Substitutions in a minibinder against a DUF4352 domain

The target is a DUF4352 domain-containing protein from Bacteroidota.

Target sequence: MVPAAQGYVKISRDDNKNYAIQIEIKNLAESTRLHPPKAAYVVWMETTDNGTKNLGNLKSSSGFFTSGLTGTLEAVTPFKPKRVFITAEDRSNINYPGTQAVLSTKTF

Starting design: NNEEEKKRYPLFPTPELMRQLLEYGEEEGLTIDEAVEEFKKIYKKYVEDYKDEGVSEEEILNELLQSIKEASEEGQEEYVEEIMKRLRQ

Folding the sequences together gives this model.
Amino acid sequence: MVPAAQGYVKISRDDNKNYAIQIEIKNLAESTRLHPPKAAYVVWMETTDNGTKNLGNLKSSSGFFTSGLTGTLEAVTPFKPKRVFITAEDRSNINYPGTQAVLSTKTF
Amino acid sequence: NNEEEKKRYPLFPTPELMRQLLEYGEEEGLTIDEAVEEFKKIYKKYVEDYKDEGVSEEEILNELLQSIKEASEEGQEEYVEEIMKRLRQ
Repeated sequence: MVPAAQGYVKISRDDNKNYAIQIEIKNLAESTRLHPPKAAYVVWMETTDNGTKNLGNLKSSSGFFTSGLTGTLEAVTPFKPKRVFITAEDRSNINYPGTQAVLSTKTF
Repeated sequence: NNEEEKKRYPLFPTPELMRQLLEYGEEEGLTIDEAVEEFKKIYKKYVEDYKDEGVSEEEILNELLQSIKEASEEGQEEYVEEIMKRLRQ
């Protein structure tokens, strides 16, 4: 059974009128354990008027604190996010998300 | 400014992840009781992890139920509906 990953997206506005996005996910399965196996977890954000943006890949680590992987990302964007979601992908440098979304916020 | 307002947004499983979980349960031959227990474990973890974030147990349950419902494929609607019914208990 694929473990249920849990986590948060933290969003703040910085002094330069950008949005700082921080993601931390616990109990993350390696993307190679998905069905079908994937190479990376890619983080996306939906925006109101500027489409869906690739924010980068989750950085995975197996730390002392969890039995699963911890996935993290820090990003800065001038666009206002409306939803953040994560897909599993065969490669990371892509402009559009595939169909294998694994986690998502509600629209906010 | 170090204390600017920060908002946290919990992440929830998508319908695609739920579809994968349903598929894995079928591949492992889980009974409906066993499948319900696995989804209850997921629900309980989210309740515990999100208790301080202003997300109610009802909101978490509704998100999970919606994702499970959207994951339902042709021919498994009754199975999925039974899982959803038992999660509401």

The 89-residue minibinder lays a short strand alongside the target's Gly7 to Ile11, pairing backbone to backbone. The following loop runs past target Ala101 to Thr105, while the binder's first two helices cover the target's N-terminus and His35 loop. All structures and effects here come from computation, not experiment. Each variant is compared with the working design, meaning the best so far.

Variant 1. Pro10Phe + Phe12Met changes a strand proline that grazes target Gly7, Tyr8, Ser104 and Thr105, and a loop residue backbone-bonded to target Ser104. No real change is expected. The new phenylalanine stays peripheral, and methionine keeps the bond, which needs no particular side chain.

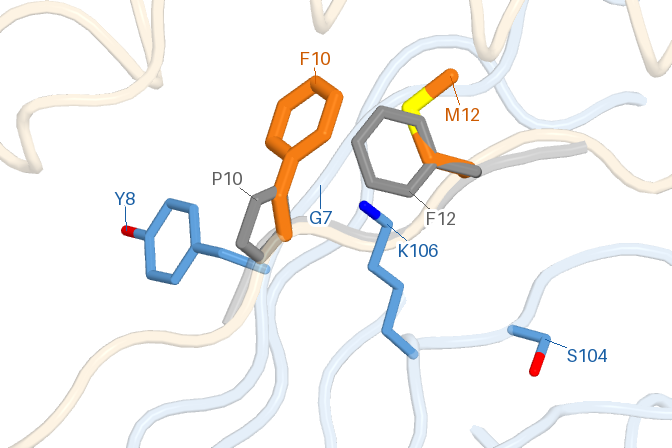
Pro10Phe + Phe12Met near target Gly7, Tyr8, Ser104 and Lys106, with old side chains gray, new ones orange and target residues blue. Throughout, dashed lines are the polar contacts of just the one model drawn; a bond that most other predictions lack is treated as absent in the text.

Variant 2. Glu28Gln removes a first-helix charge that only brushes target Met1. It is expected to make little difference. Glutamine finds no steady partner, and there was probably little to lose.

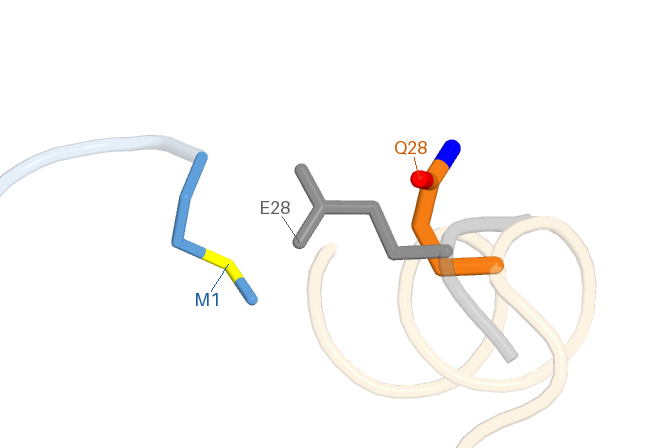
Glu28Gln beside target Met1.

Variant 3. In Lys7Leu + Glu23Ala, the loop lysine is backbone-bonded to target Ile11, and the first-helix glutamate skims target His35. The expected effect is neutral. Leucine preserves the main-chain bond, while alanine gives up a contact that was already marginal.

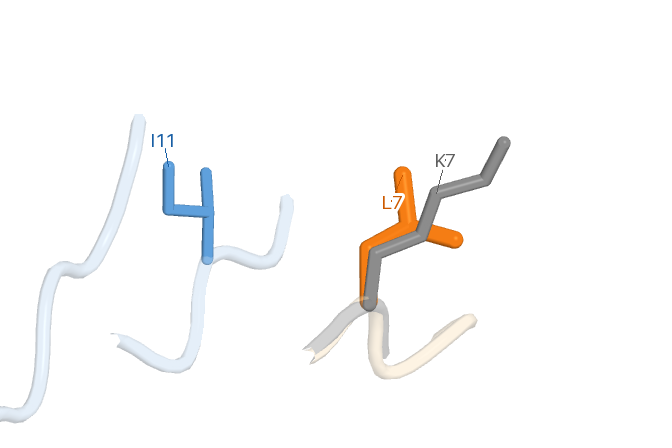
Lys7Leu next to target Ile11.

Variant 4. Glu28Arg reverses the charge at the edge of the site, by target Met1. This is expected to leave binding as it is. Arginine's contact is equally faint, suggesting that charge matters little here.

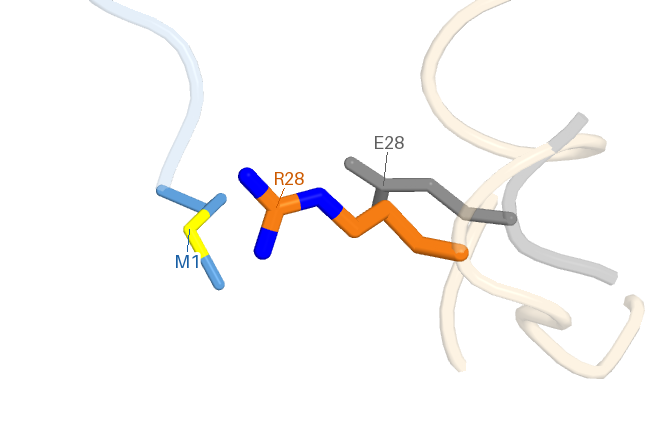
Glu28Arg near target Met1.

Variant 5. Leu11Trp + Tyr50Asp alters a loop leucine nestled among target Val9, Ile25, Ile86 and Leu103, and a second-helix tyrosine resting on target Tyr8. Both hydrogen-bond to the target's Gly7 backbone. The pair is expected neither to help nor to hurt. Tryptophan reaches further, to target Ile23, Val84 and the Glu24 backbone, but both Gly7 bonds go and aspartate leaves the interface. Gains and losses may cancel.

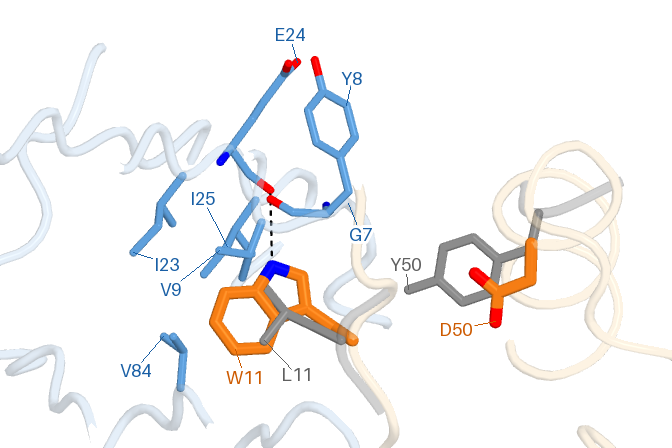
Leu11Trp + Tyr50Asp with target Gly7, Tyr8, Val9, Ile23, Glu24, Ile25 and Val84.

Variant 6. Lys6Ile + Tyr9Phe replaces a loop lysine loosely near target Ile11 and Ser12, and a strand tyrosine lying against target Ile11, Thr105 and Phe108. Little change is expected. Isoleucine remains marginal, and phenylalanine keeps both the packing and the backbone bond to target Val9, so the hydroxyl looks dispensable.

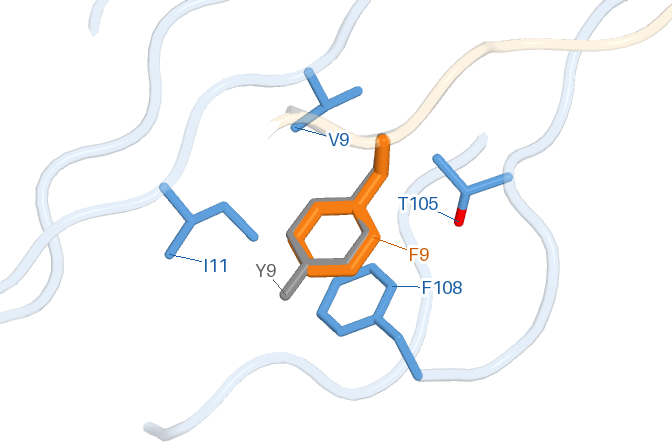
Tyr9Phe among target Val9, Ile11, Thr105 and Phe108.

Variant 7. Pro10Tyr + Phe12Ser revisits the lightly touching proline and the phenylalanine bonded to target Ser104. The combination is expected to hurt. Tyrosine settles against target Tyr8 and serine keeps the backbone bond, but binder Tyr46 and Tyr50 lose their hydrogen bonds to target Ala5 and Gly7. The second helix may have shifted, though neither substitution can be singled out.

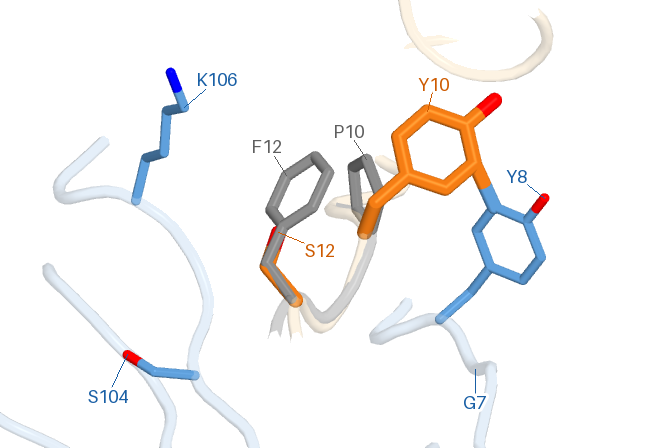
Pro10Tyr + Phe12Ser around target Gly7, Tyr8, Ser104 and Lys106.

Variant 8. Glu4Asp shortens a residue near the binder's N-terminus that has no stable target contact. Binding is expected to stay much the same. Aspartate only grazes target Ser12 and Arg13, probably too lightly to matter.

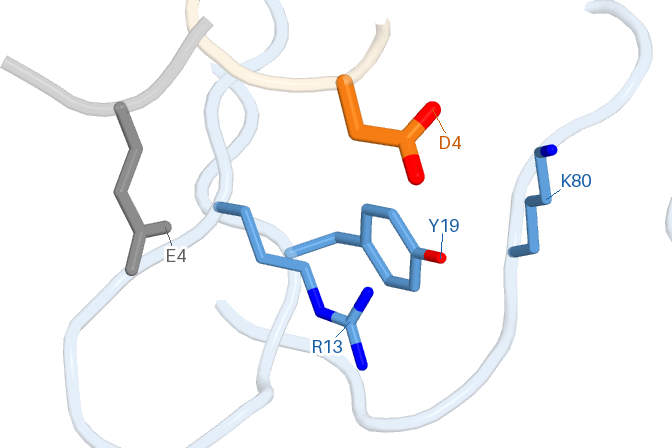
Glu4Asp with target Arg13, Tyr19 and Lys80, the old binder laid onto the new pose.

Variant 9. Leu11Asn puts an amide in place of the leucine enclosed by target Val9, Ile25, Ile86 and Leu103. It is expected to hurt badly. The variant cannot be placed reliably on the target, so its contacts are unknown. Burying a polar amide in a greasy pocket would probably cost its bonds to water with little in return.

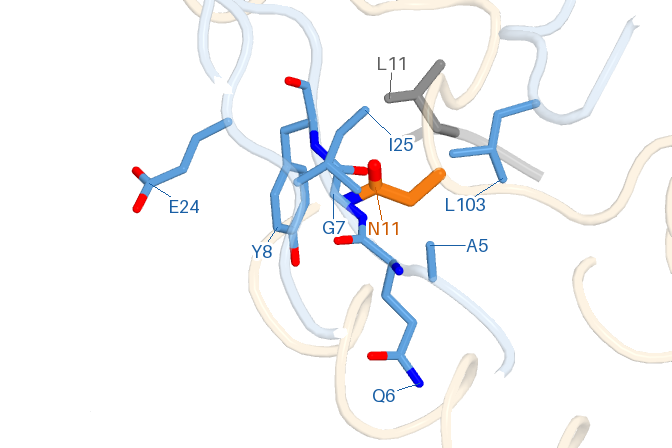
Leu11Asn laid onto the earlier design's pose, near target Gly7, Tyr8, Ile25 and Leu103.

Variant 10. Phe12Trp + Glu63Leu enlarges the residue bonded to target Ser104 and replaces a third-helix glutamate salt-bridged to target Lys106. No net effect is expected. The backbone bond survives and leucine makes no lasting contact. The lost bridge may be worth little, as is common for exposed ion pairs.

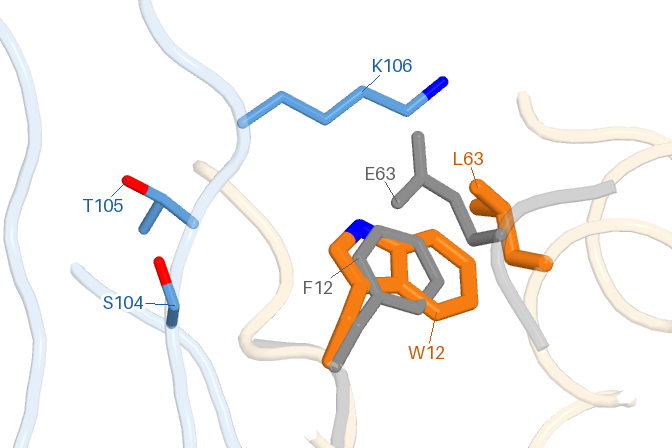
Phe12Trp + Glu63Leu by target Ser104, Thr105 and Lys106.

Variant 11. Lys7Phe + Phe12Lys exchanges the side chains of residues backbone-bonded to target Ile11 and Ser104. The swap is expected to be neutral. Both bonds persist, which may explain the tolerance, even though the new lysine lies against the like-charged target Lys106.

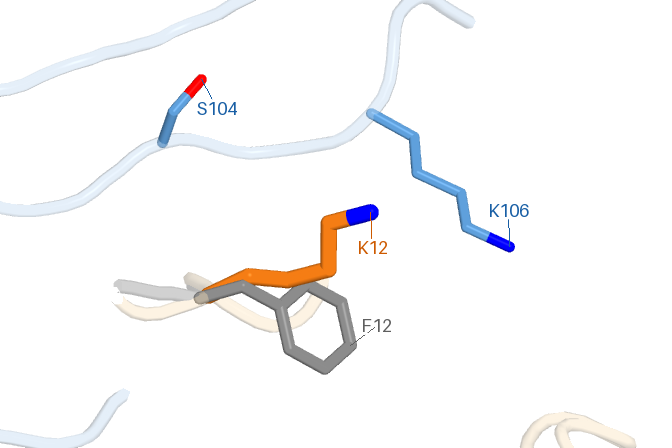
Phe12Lys beside target Ser104 and Lys106.

Variant 12. Tyr24His shrinks a first-helix ring that contacts target Val2 and His35. This is expected to change little. Histidine leans on target Met1 instead, perhaps trading one modest surface contact for another.

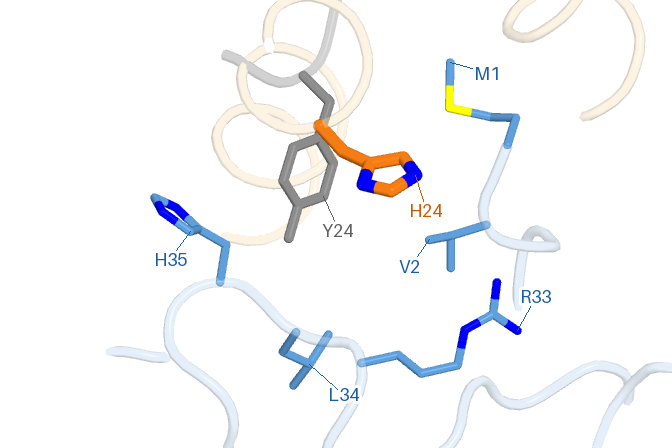
Tyr24His with target Met1, Val2, Arg33, Leu34 and His35.

Variant 13. Pro10Phe now comes alone, replacing the proline that skirts target Gly7 and Tyr8. No appreciable difference is expected. The ring meets target Tyr8 without evident benefit, so aromatic bulk here is unlikely to explain variant 7 by itself. The starting design is still the working design.

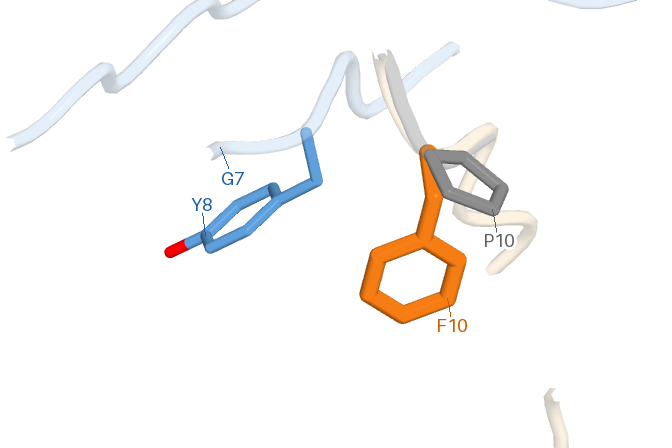
Pro10Phe next to target Gly7 and Tyr8.

Variant 14. Asp49Glu lengthens a second-helix acid that touches target Gln6 and has a backbone hydrogen bond with target Tyr8. It is expected to help, and becomes the working design. Glutamate keeps the Gln6 contact and forms a salt bridge with target Lys26. The extra methylene probably brings the carboxylate within reach, and glutamate also generally suits helices better.

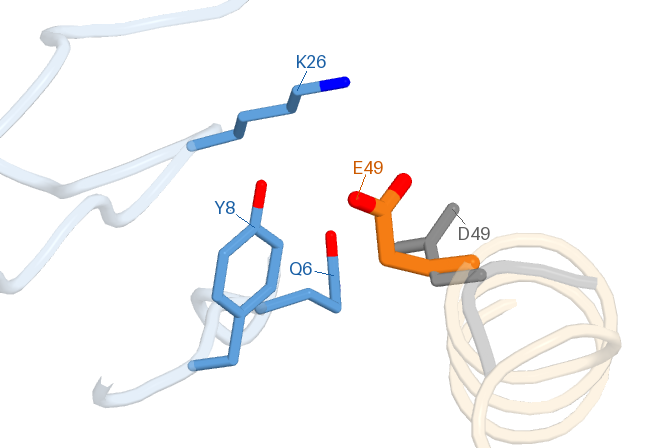
Asp49Glu with target Gln6, Tyr8 and Lys26.

Variant 15. Gln20His + Glu49Gln changes a first-helix glutamine lying against target Leu34 and His35, along with the acid paired with target Lys26. Together they are expected to hurt. Histidine keeps a bond to the target's His35 backbone but loses the packing, and the new glutamine loses the salt bridge. That fits a role for charge at binder position 49, although either loss could be responsible.

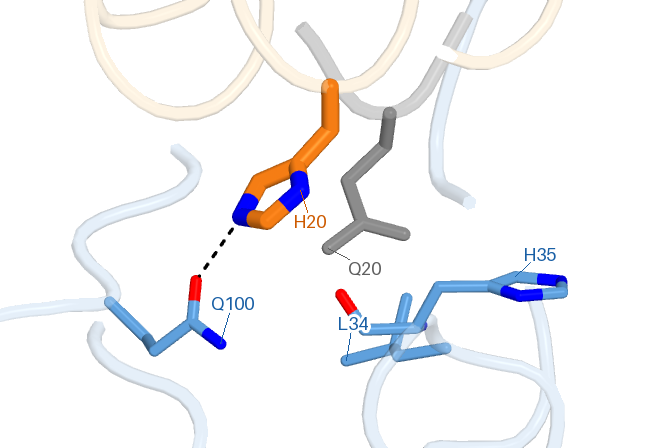
Gln20His by target Leu34, His35 and Gln100.

Variant 16. Arg8Val + Arg19Leu replaces a strand arginine lying over target Tyr8 and the like-charged Lys10, and a first-helix arginine now bonded to the target's His35 backbone. The pair is expected to hurt. Valine keeps the packing without the charge repulsion, but leucine loses contact, and binder Leu11 no longer touches target Ile86. The missing His35 bond is one plausible cause among these.

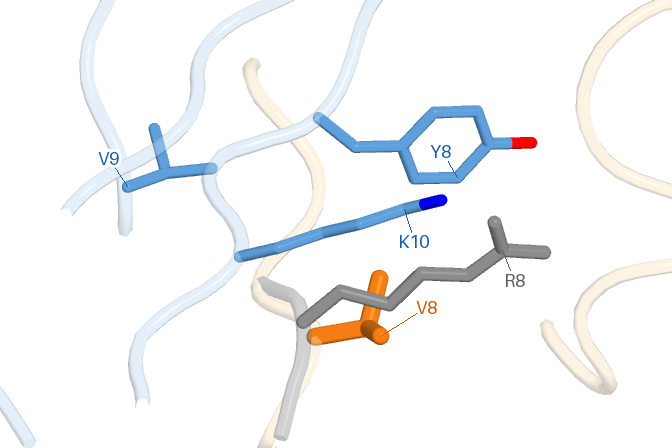
Arg8Val over target Tyr8, Val9 and Lys10.

Variant 17. Tyr24Glu puts an acid where the ring currently meets target Met1 and Val2. Binding is expected to hold steady. Glutamate retains only the Met1 contact, so, as with histidine, the tyrosine seems replaceable.

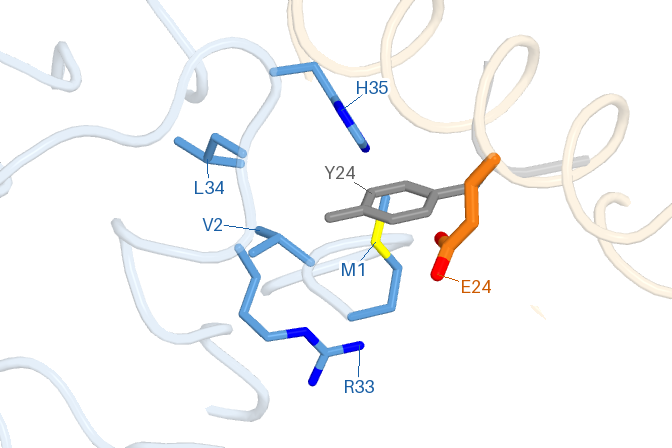
Tyr24Glu near target Met1, Val2, Arg33, Leu34 and His35.

Variant 18. Glu5Asn + Leu11Phe changes a loop glutamate that brushes target Ile11 and the leucine in the target's hydrophobic pocket. This is expected to help, and both substitutions are carried forward. Asparagine has no steady contact, whereas phenylalanine extends to target Ile23 and Val84 and, unlike tryptophan in variant 5, keeps the backbone bond to target Gly7. Better pocket filling is the likelier reason, though neither substitution is tested alone.

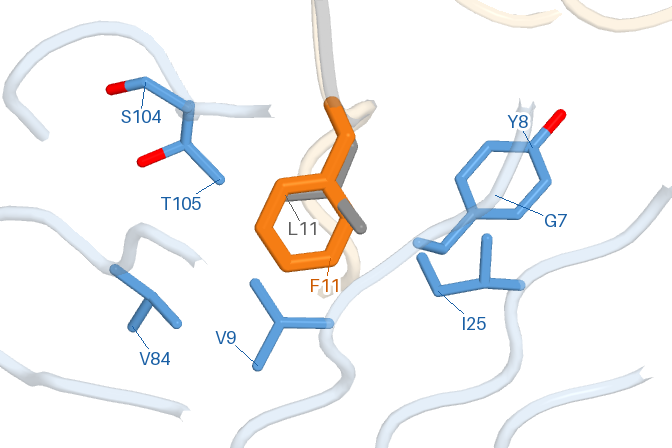
Leu11Phe among target Gly7, Tyr8, Val9, Ile25, Val84, Ser104 and Thr105.

Variant 19. Glu23Ile + Lys45Ser replaces a glutamate now resting on target His35 and a second-helix lysine that skims target Ala4, Gln6 and Asn27. They are expected to help, and both are kept. Isoleucine maintains the His35 contact, serine hydrogen-bonds to target Gln6, and binder Glu49 gains a hydrogen bond to target Tyr8. A snugger polar fit along the second helix may be the reason, but the isoleucine could contribute too.

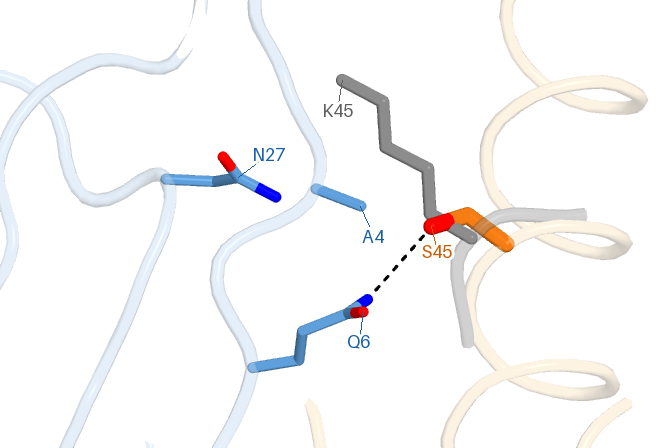
Lys45Ser with target Ala4, Gln6 and Asn27.

The best design overall is variant 19, carrying Glu5Asn + Leu11Phe + Glu23Ile + Lys45Ser + Asp49Glu. It has a confidently modelled interface and is predicted to bind far better than the start.

Final sequence: NNEENKKRYPFFPTPELMRQLLIYGEEEGLTIDEAVEEFKKIYKSYVEEYKDEGVSEEEILNELLQSIKEASEEGQEEYVEEIMKRLRQ

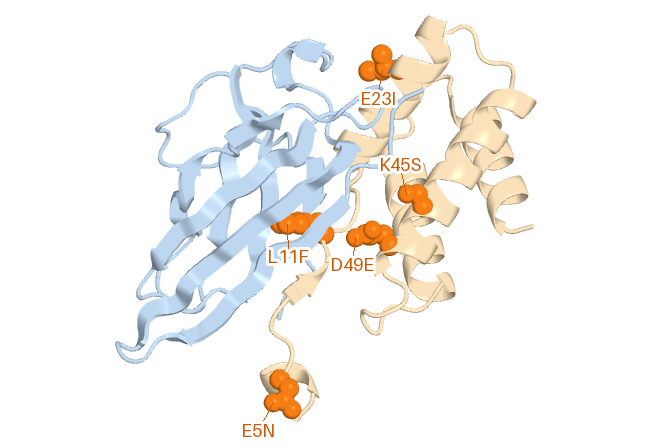
The final complex, with the target pale blue, the binder pale orange and side chains that differ from the start as orange spheres.

For this target, the predictions favor a large hydrophobic residue at binder position 11, with phenylalanine filling the pocket of target Val9, Ile23, Ile25, Val84, Ile86 and Leu103. Around it, backbone bonds from binder positions 7, 9, 11 and 12 hold the chain in register, and a ring at 9 covers target Ile11 and Phe108.

On the binder's second helix they favor glutamate at 49 for target Lys26, with serine at 45 facing target Gln6. On the first, the favored design has Arg19, Gln20 and Ile23 against the target's His35 loop, though that evidence comes from paired substitutions. Binder positions 4, 24 and 28 look tolerant.

The predictions argue most strongly against a small polar residue at binder position 11. They also disfavor combinations that remove the salt bridge to target Lys26, weaken contact with the target's His35 loop, or disturb the second helix's bonds to the target backbone.